Biochemist: Our starting design is a nanobody against a thioredoxin-dependent peroxiredoxin from Verrucomicrobiota.

Target: MKLPRLLALMSILSLLTGLARAEALKVGAAAPVVTAIADNGKPLNLGDVYKNNAYTLVWFYPKALTGGCTKQGCSLRDAAADLKKHGVAVVGVSNDTVELQKKFKDTNNFPFPLLADTDKKVVKAFGQNGVAFPSREAYLIDRSGKVVYHDERQTDKQAEKVLAFLASKKS

Starting nanobody: EVQLVESGGGLVQPGGSLTLSCAASGFTFSSFTMAWYRQAPGKKRELVAYILTNGSPNYMKSVKGRFTISRDNAKNSVYLQMNSLRAEDTAVYYCAAFNNATGTDYWGQGTLVTVSS

The two are predicted to dock like this:
């Protein structure tokens, strides 16, 4: 007689915990401090990037060397001087290998590191659990490690959107 | 002067074990991520394992479950315990240190590991 109620409680609890895990990071949340291997084959710790720059832009893309991902990266590359003027460091992230990230960077002359998140540690820390291809997302993170801006589905306007946000904060 | 000095390399039979050591000097060891890389003849140098300043280890897929990285900040040393060695593990093994905040990296001269019958 007690087993059916216990199973129902366990089912309800599992459903609630599953829903909680599906939420992406929100503006105001602490950004994850994780380490991944960059395109140059060296480990890069995101916490070090946050604390050594006024802002860090972490941009996610589903797959290196594809049209939409290339447009997003090129937007950031072409605005590199303006982003640097505002103290913005850029870090790209996808599930691609170190070799593919290096090819993506070299082919497009990206002046910023690309993380090879092959074990999905970075993607999962940013709340993108269970996604086969991460959405094109961008997080702007301040020096204290707090998310101050979040955007998705940008391509050739990614840098423009970030710079507009930063301009709206000055006054 | 910065130095990373590897030791413990040698000849070992398949299935055997070795422990590599790397003694560091000339920099603040506890502030650096430490890593082991290897380079087999005719191959590019590849990452094997790394260990963060807080002691969290990470492994490449080819060595996970067989190799263990550790650090001793009091002795300024990093270690690589290599178990269940295979012929494909034959390489020169390099100790490396990284500080992403400054972009600084240091490299040792390497120690040869040969896995052969």
């Amino acid at each position: 007689m007690k087993l059916p109620r216990l199973l129902a409680l366990m089912s309800i609890l599992s459903l609630l915990t599953g829903l909680a895990r599906a939420e992406a990071l929100k503006v105001g949340a602490a950004a994850p401090v994780v380490t991944a291997i960059a395109d140059n084959g060296k480990p890069l710790n995101l916490g070090d990037v946050y604390k050594n720059n006024a802002y860090t832009l972490v941009w996610f893309y589903p797959k290196a060397l594809t049209g939409g991902c290339t447009k997003q990266g090129c937007s950031l590359r072409d605005a590199a001087a303006d982003l640097k003027k505002h103290g913005v460091a850029v870090v790209g992230v996808s599930n691609d290998t170190v070799e593919l990230q290096k090819k993506f960077k070299d082919t497009n002359n990206f002046p910023f590191p690309l993380l090879a998140d092959t074990d999905k540690k970075v993607v999962k820390a940013f709340g993108q659990n269970g996604v086969a291809f991460p959405s094109r997302e961008a997080y702007l993170i301040d020096r204290s490690g707090k998310v101050v801006y979040h955007d998705e589905r940008q391509t050739d306007k990614q840098a423009e959107k970030v710079l507009a946000f930063l301009a709206s904060k000055k006054s | 002067e910065v130095q990373l000095v590897e030791s413990g390399g040698g000849l070992v039979q398949p299935g055997g074990s070795l422990t590599l050591s790397c003694a560091a000097s000339g920099f603040t060891f506890s502030s650096f991520t430490m890593a082991w890389y290897r380079q087999a003849p005719g191959k590019k140098r590849e990452l094997v394992a790394y260990i963060l300043t807080n002691g969290s280890p990470n492994y490449m897929k080819s060595v996970k479950g067989r190799f263990t990285i550790s650090r001793d900040n009091a002795k300024n040393s990093v270690y690589l315990q290599m178990n269940s060695l295979r012929a494909e593990d034959t390489a020169v093994y390099y100790c490396a240190a990284f500080n992403n905040a400054t972009g600084t990296d240091y490299w040792g001269q390497g120690t040869l590991v040969t896995v052969s019958s």

How does it sit on the target?

Structural biologist: It has no dependable placement. All structures and binding outcomes here are computed, not measured. Numbering runs sequentially along each chain rather than by an antibody scheme, and every edit is in the nanobody's binding loops, CDR1 to CDR3.

Biochemist: The first step is Tyr50→Asn + Leu52→Gln + Phe98→Trp + Asn100→Leu. What happens?

Structural biologist: It ranks lower than the start. CDR2 becomes more polar while CDR3 gains bulk, but neither design settles convincingly on the target, so contacts cannot explain the difference.

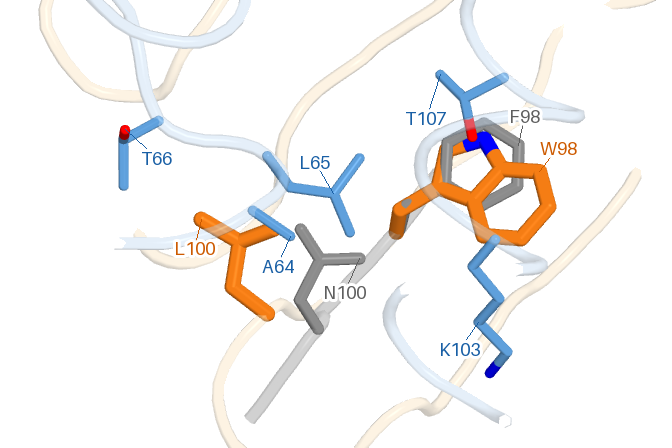
Overlay of Asn100→Leu + Phe98→Trp, with old side chains gray, new ones orange, and target residues including Leu65, Thr66 and Lys103 blue. Dashes in these pictures mark polar contacts in a single prediction; some don't hold up in repeat predictions, and the text doesn't count them.

Biochemist: What about Thr33→Asn + Leu52→Thr + Phe98→Tyr + Asn100→Ser?

Structural biologist: This is expected to be a weaker binder than the start, which remains the current lead. The edits span all three loops and add polarity overall, again without a placement reliable enough to interpret.

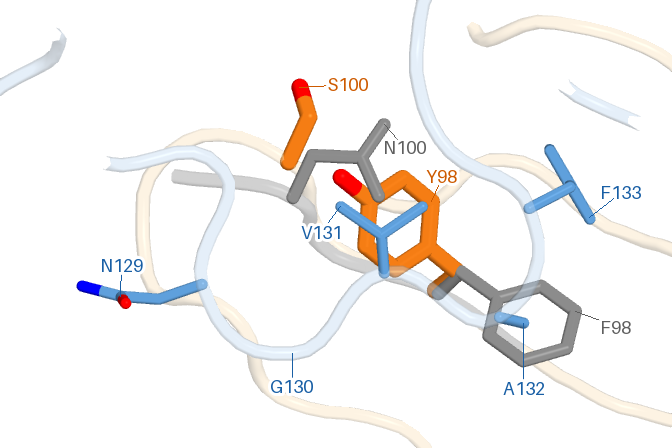
Overlay of Asn100→Ser + Phe98→Tyr, with target Asn129, Val131 and Phe133.

Biochemist: And Tyr50→Trp + Asn58→Arg, both in CDR2?

Structural biologist: The pair ranks lower than the start. With a larger ring and an added positive charge, the nanobody's position is still uncertain, and so is the reason for the drop.

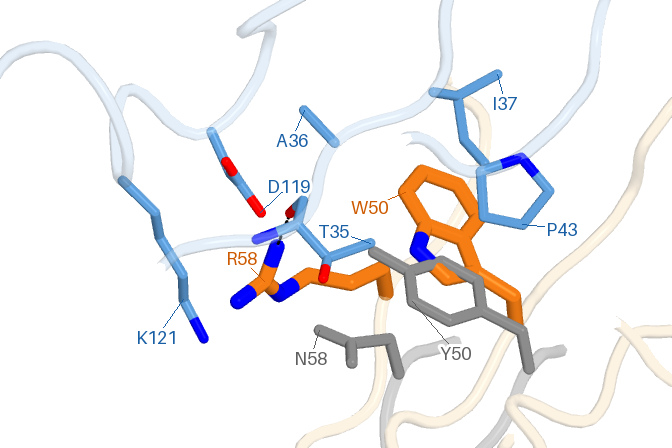
Tyr50→Trp + Asn58→Arg, with target Thr35, Ile37, Pro43 and Asp119.

Biochemist: What does Leu52→Tyr do alone?

Structural biologist: It ranks higher and becomes the current lead. The nanobody now has a defined site across strands and helices of the target. In CDR2, Tyr52 lies against target Asn45 and Asp48 and hydrogen-bonds to both. Tyrosine offers a broad ring and a hydroxyl that leucine lacks, which plausibly suits this polar patch.

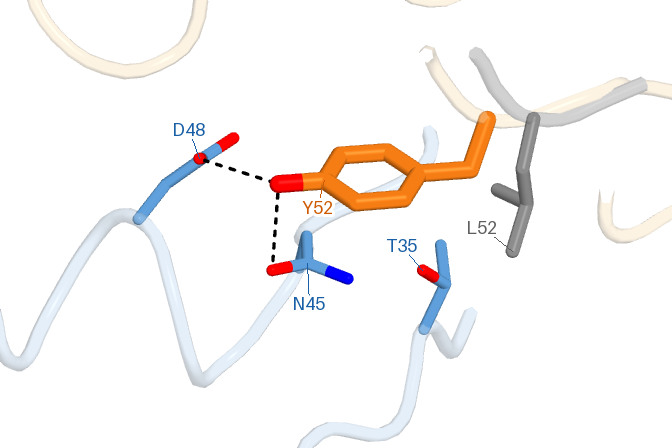
Leu52→Tyr, with target Thr35, Asn45 and Asp48.

Biochemist: With Tyr52 carried forward, how does Thr33→Asp + Tyr50→Leu + Asn58→Ile + Asn100→Asp fare?

Structural biologist: It ranks far lower, and the defined placement disappears. In the current lead, Thr33 rests on target Pro43 and Asn100 on target Leu44. The nanobody's Tyr50 covers target Thr35, Ile37 and Pro43 and hydrogen-bonds to the Thr35 backbone. Leucine's side chain cannot make that bond, and a charge against proline may be costly, though no edit is isolated.

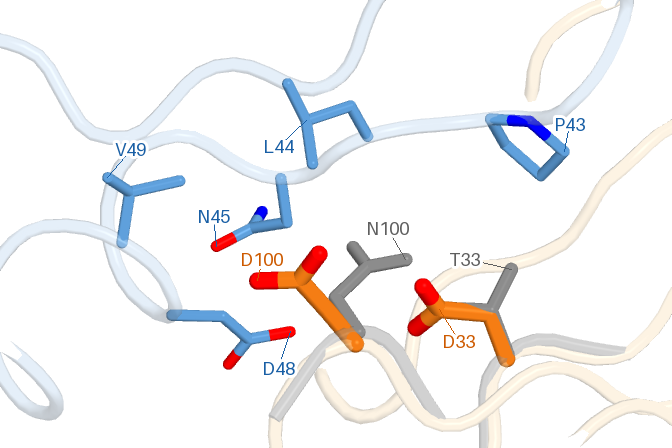
Overlay of Asn100→Asp + Thr33→Asp, with target Pro43, Leu44 and Asp48.

Biochemist: And Thr33→Leu + Tyr52→Arg + Asn100→Ile + Ala101→Ser?

Structural biologist: A much weaker binder is expected, with no clear placement. Flexible arginine replaces the ring that lies on target Asn45 and Asp48, and the side chains meeting target Pro43 and Leu44 become more hydrophobic. Any of these could spoil the fit.

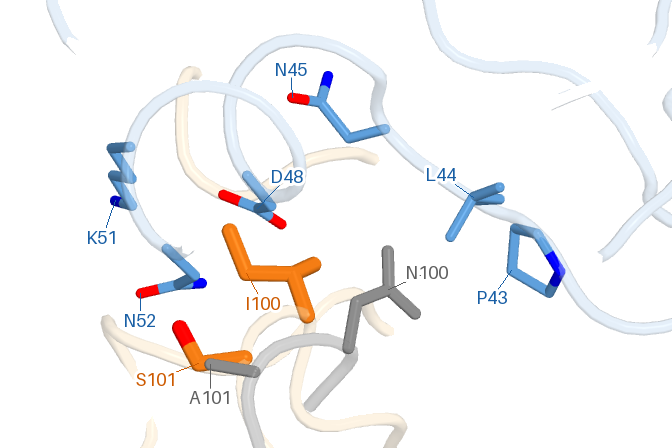
Overlay of Asn100→Ile + Ala101→Ser, with target Leu44, Asp48 and Asn52.

Biochemist: What comes of Tyr52→Val + Asn100→Met?

Structural biologist: It ranks far lower than the current lead and cannot be placed reliably. Valine's side chain cannot reproduce tyrosine's hydrogen bonds to target Asn45 and Asp48. That may matter, but methionine also changes what meets target Leu44.

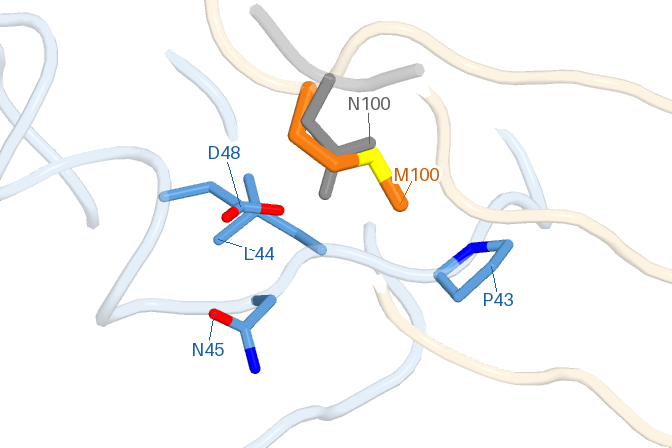
Asn100→Met, with target Pro43, Leu44, Asn45 and Asp48.

Biochemist: How about Asn100→Asp + Asp105→Glu, within CDR3?

Structural biologist: This is expected to be a much weaker binder, and its position becomes uncertain. The current lead's Asn100 touches target Leu44, while its Asp105 forms a salt bridge with target Lys42. A new negative charge near target Asp48, or a longer acid facing Lys42, might disturb this particular arrangement.

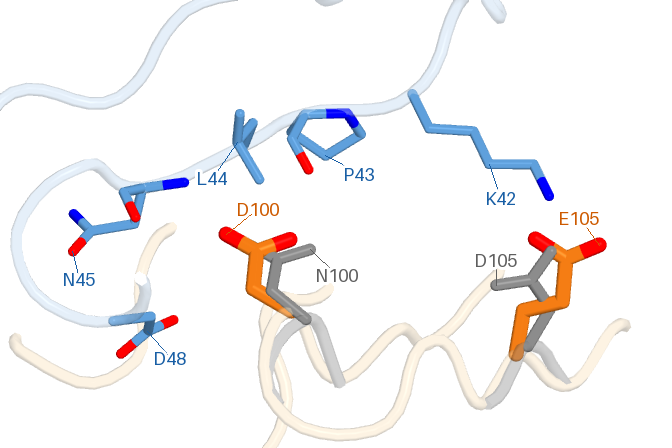
Overlay of Asn100→Asp + Asp105→Glu, with target Lys42, Leu44 and Asp48.

Biochemist: The next step is Tyr52→Asp + Pro57→Thr + Asn100→Asp + Gly103→Asn. How does it compare?

Structural biologist: It ranks higher, so all four edits enter the current lead. In CDR2, Asp52 hydrogen-bonds to target Thr35 instead of tyrosine's partners, Asn45 and Asp48. Two previously idle positions join in: the Thr57 backbone bonds to target Lys121, and Asn103 to target Asn52.

In CDR3, Asp100 keeps the contact with target Leu44, hydrogen-bonds to the backbone of target Asn45, and uses its own backbone to bond to target Asp48 and Asn52. Ala101 settles against target Asp48, while Asp105 loses its packing on target Lys42 but keeps the salt bridge.

The wider hydrogen-bond network may outweigh the repulsion between Asp100 and target Asp48. No single edit earns the credit, and since Asn100→Asp also appears in two much lower-ranked designs, its neighbors probably matter.

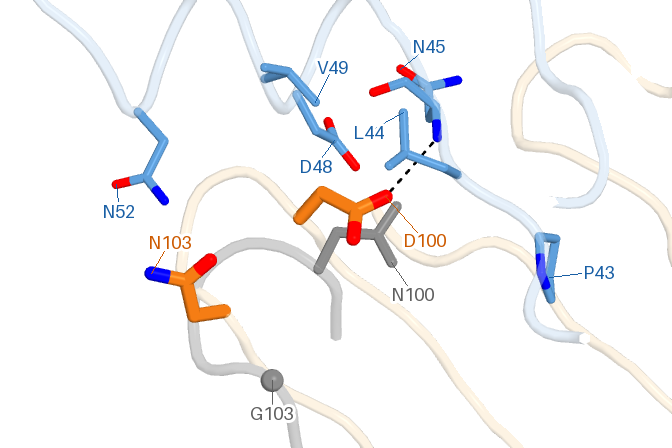
Asn100→Asp + Gly103→Asn, with target Leu44, Asn45, Asp48 and Asn52.

Biochemist: From there, what does Tyr50→Asp do?

Structural biologist: That edit alone ranks far lower, leaving no trustworthy placement. It removes the ring covering target Thr35, Ile37 and Pro43, along with the hydroxyl available to the Thr35 backbone. A short, charged side chain probably lacks both the reach and the chemistry for this largely nonpolar patch.

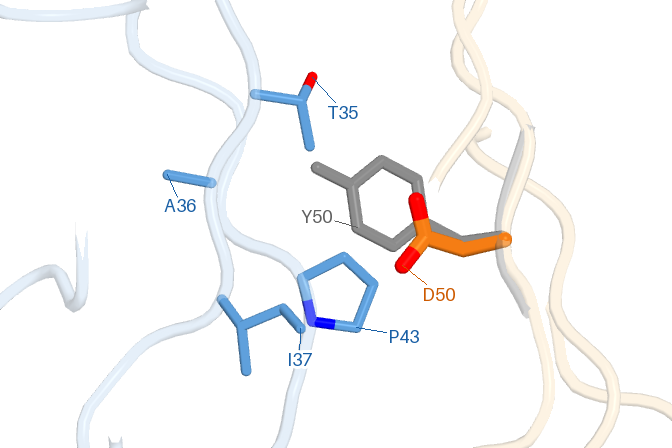
Overlay of Tyr50→Asp, with target Thr35, Ile37 and Pro43.

Biochemist: And Tyr50→Gly + Asn58→Gly + Asp100→Glu + Asp105→Ala?

Structural biologist: The prediction is a much weaker binder with no settled position. Glycine removes the Tyr50 ring, alanine cannot form a salt bridge with target Lys42, and glutamate lengthens the acid near target Asp48. Nanobody Asn58 only grazes the target, so its loss may matter less, but the effects cannot be separated.

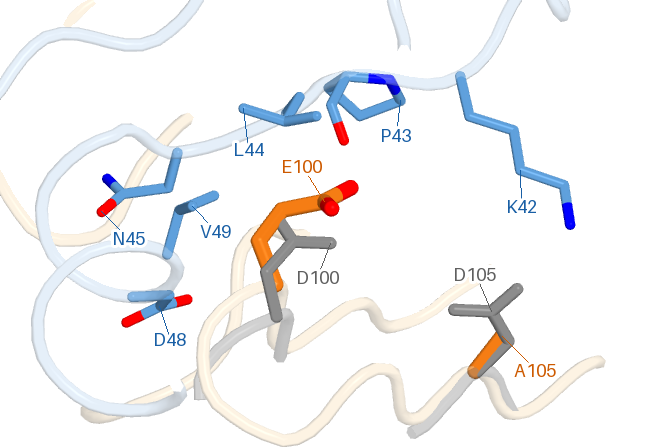
Overlay of Asp100→Glu + Asp105→Ala, with target Lys42, Leu44 and Asp48.

Biochemist: What about Asn54→Gly + Asp105→Glu?

Structural biologist: This is expected to be a stronger binder and becomes the current lead. In CDR2, Gly54 gives up a glancing contact with target Val33. In CDR3, Glu105 retains the salt bridge to target Lys42, so the longer acid is acceptable in this setting. Glycine might ease a loop turn, or glutamate reach more comfortably, but the contacts do not explain the gain.

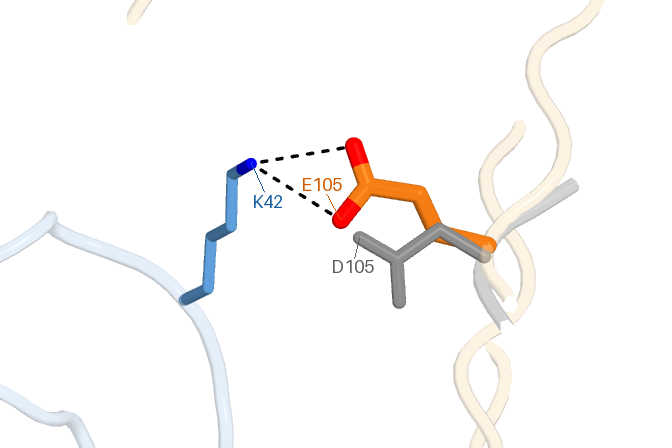
Asp105→Glu, with target Lys42.

Biochemist: How does Thr33→Leu + Ser56→Gln + Ala101→Tyr + Glu105→Trp turn out?

Structural biologist: It ranks far lower and has no dependable placement. Tryptophan removes the charge paired with target Lys42. Three small nanobody residues also grow: Thr33 on target Pro43, Ser56 hydrogen-bonded to target Lys121, and Ala101 against target Asp48. Crowding and the missing salt bridge are both plausible causes.

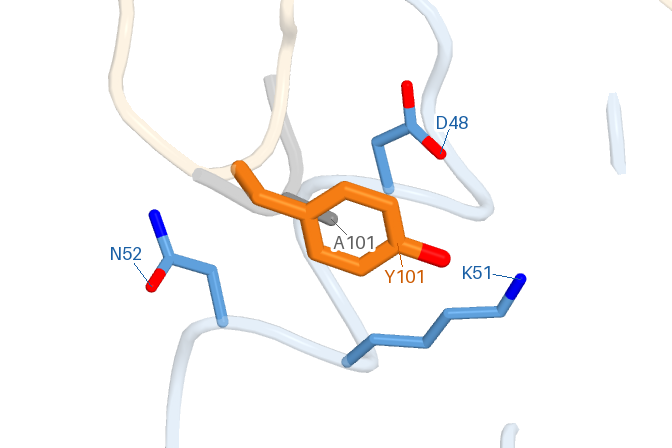
Overlay of Ala101→Tyr, with target Asp48, Lys51 and Asn52.

Biochemist: And Ser56→Gln + Thr57→Trp + Phe98→Asp + Asn99→Gln?

Structural biologist: A much weaker binder is expected here too, its position unresolved. The current lead's Phe98 lies against target Lys42 and Pro43, and aspartate offers little of that nonpolar surface. Replacing Ser56 may also cost the bond to target Lys121. Nanobody Thr57 and Asn99 make only marginal contact, though editing them could reshape their loops.

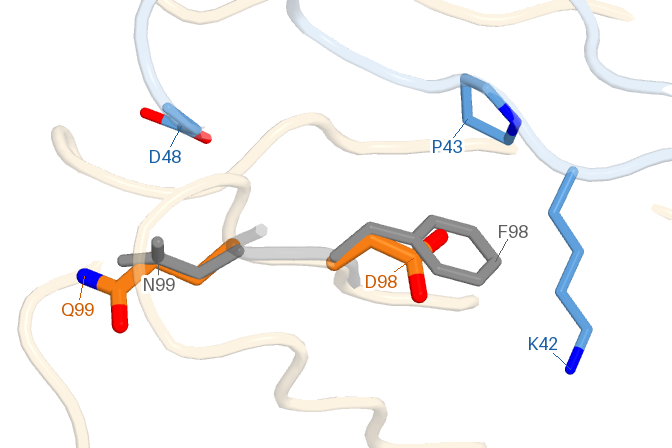
Overlay of Phe98→Asp + Asn99→Gln, with target Lys42, Pro43 and Asp48.

Biochemist: What does Asp100→Thr do alone?

Structural biologist: It ranks about the same, so the current lead keeps Asp100. Threonine preserves the hydrogen bond to the backbone of target Asn45 and removes the like charge beside target Asp48. The backbone bonds to target Asp48 and Asn52 pass to Ala101, and Asn58 gains a bond to target Asp119. However, Tyr50 loses contact with target Pro43, and Asn103 its bond to target Asn52. The gains and losses appear to cancel.

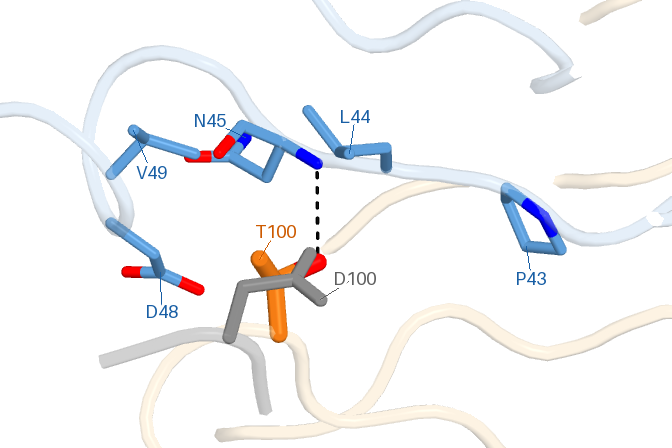
Asp100→Thr, with target Leu44, Asn45 and Asp48.

Biochemist: Which design ranks highest overall?

Structural biologist: The one carrying Leu52→Asp + Asn54→Gly + Pro57→Thr + Asn100→Asp + Gly103→Asn + Asp105→Glu. It ranks far higher than the start, and its interface is predicted with confidence.

Its sequence: EVQLVESGGGLVQPGGSLTLSCAASGFTFSSFTMAWYRQAPGKKRELVAYIDTGGSTNYMKSVKGRFTISRDNAKNSVYLQMNSLRAEDTAVYYCAAFNDATNTEYWGQGTLVTVSS

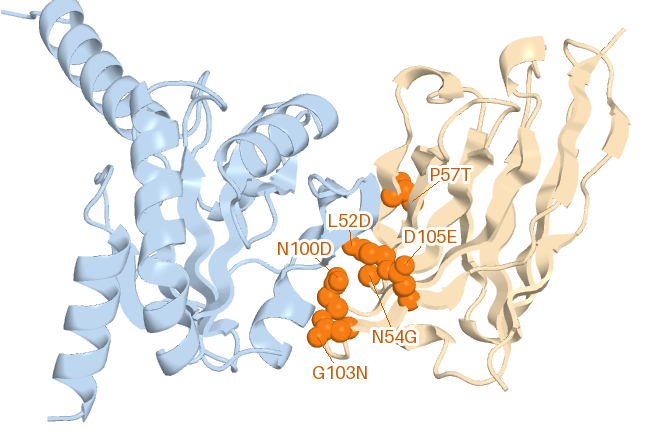
The whole final complex, with the target pale blue, the nanobody pale orange, and side chains that differ from the start as orange spheres.

Biochemist: So what does this target want from a binder?

Structural biologist: The predictions favor a nonpolar core over target Ile37 and Pro43. The nanobody supplies the rings of Tyr50 and Phe98, a small Thr33, and framework Leu47. Tyr50 also hydrogen-bonds to the target backbone at Thr35, as framework Tyr37 does at Gly41.

Around that core, they favor polar partners: Asp52 for target Thr35, Ser56 for target Lys121, Asn103 for target Asn52, and an acid at 105 for target Lys42. Nanobody position 100 accepts aspartate or threonine, both short and able to bond to the backbone of target Asn45.

The clearest thing to avoid is trading Tyr50 for a short acid. On the less certain evidence of combined edits, the predictions also disfavor bulk at nanobody positions 33, 56 and 101, losing the ring at 98, and removing the charge at 105.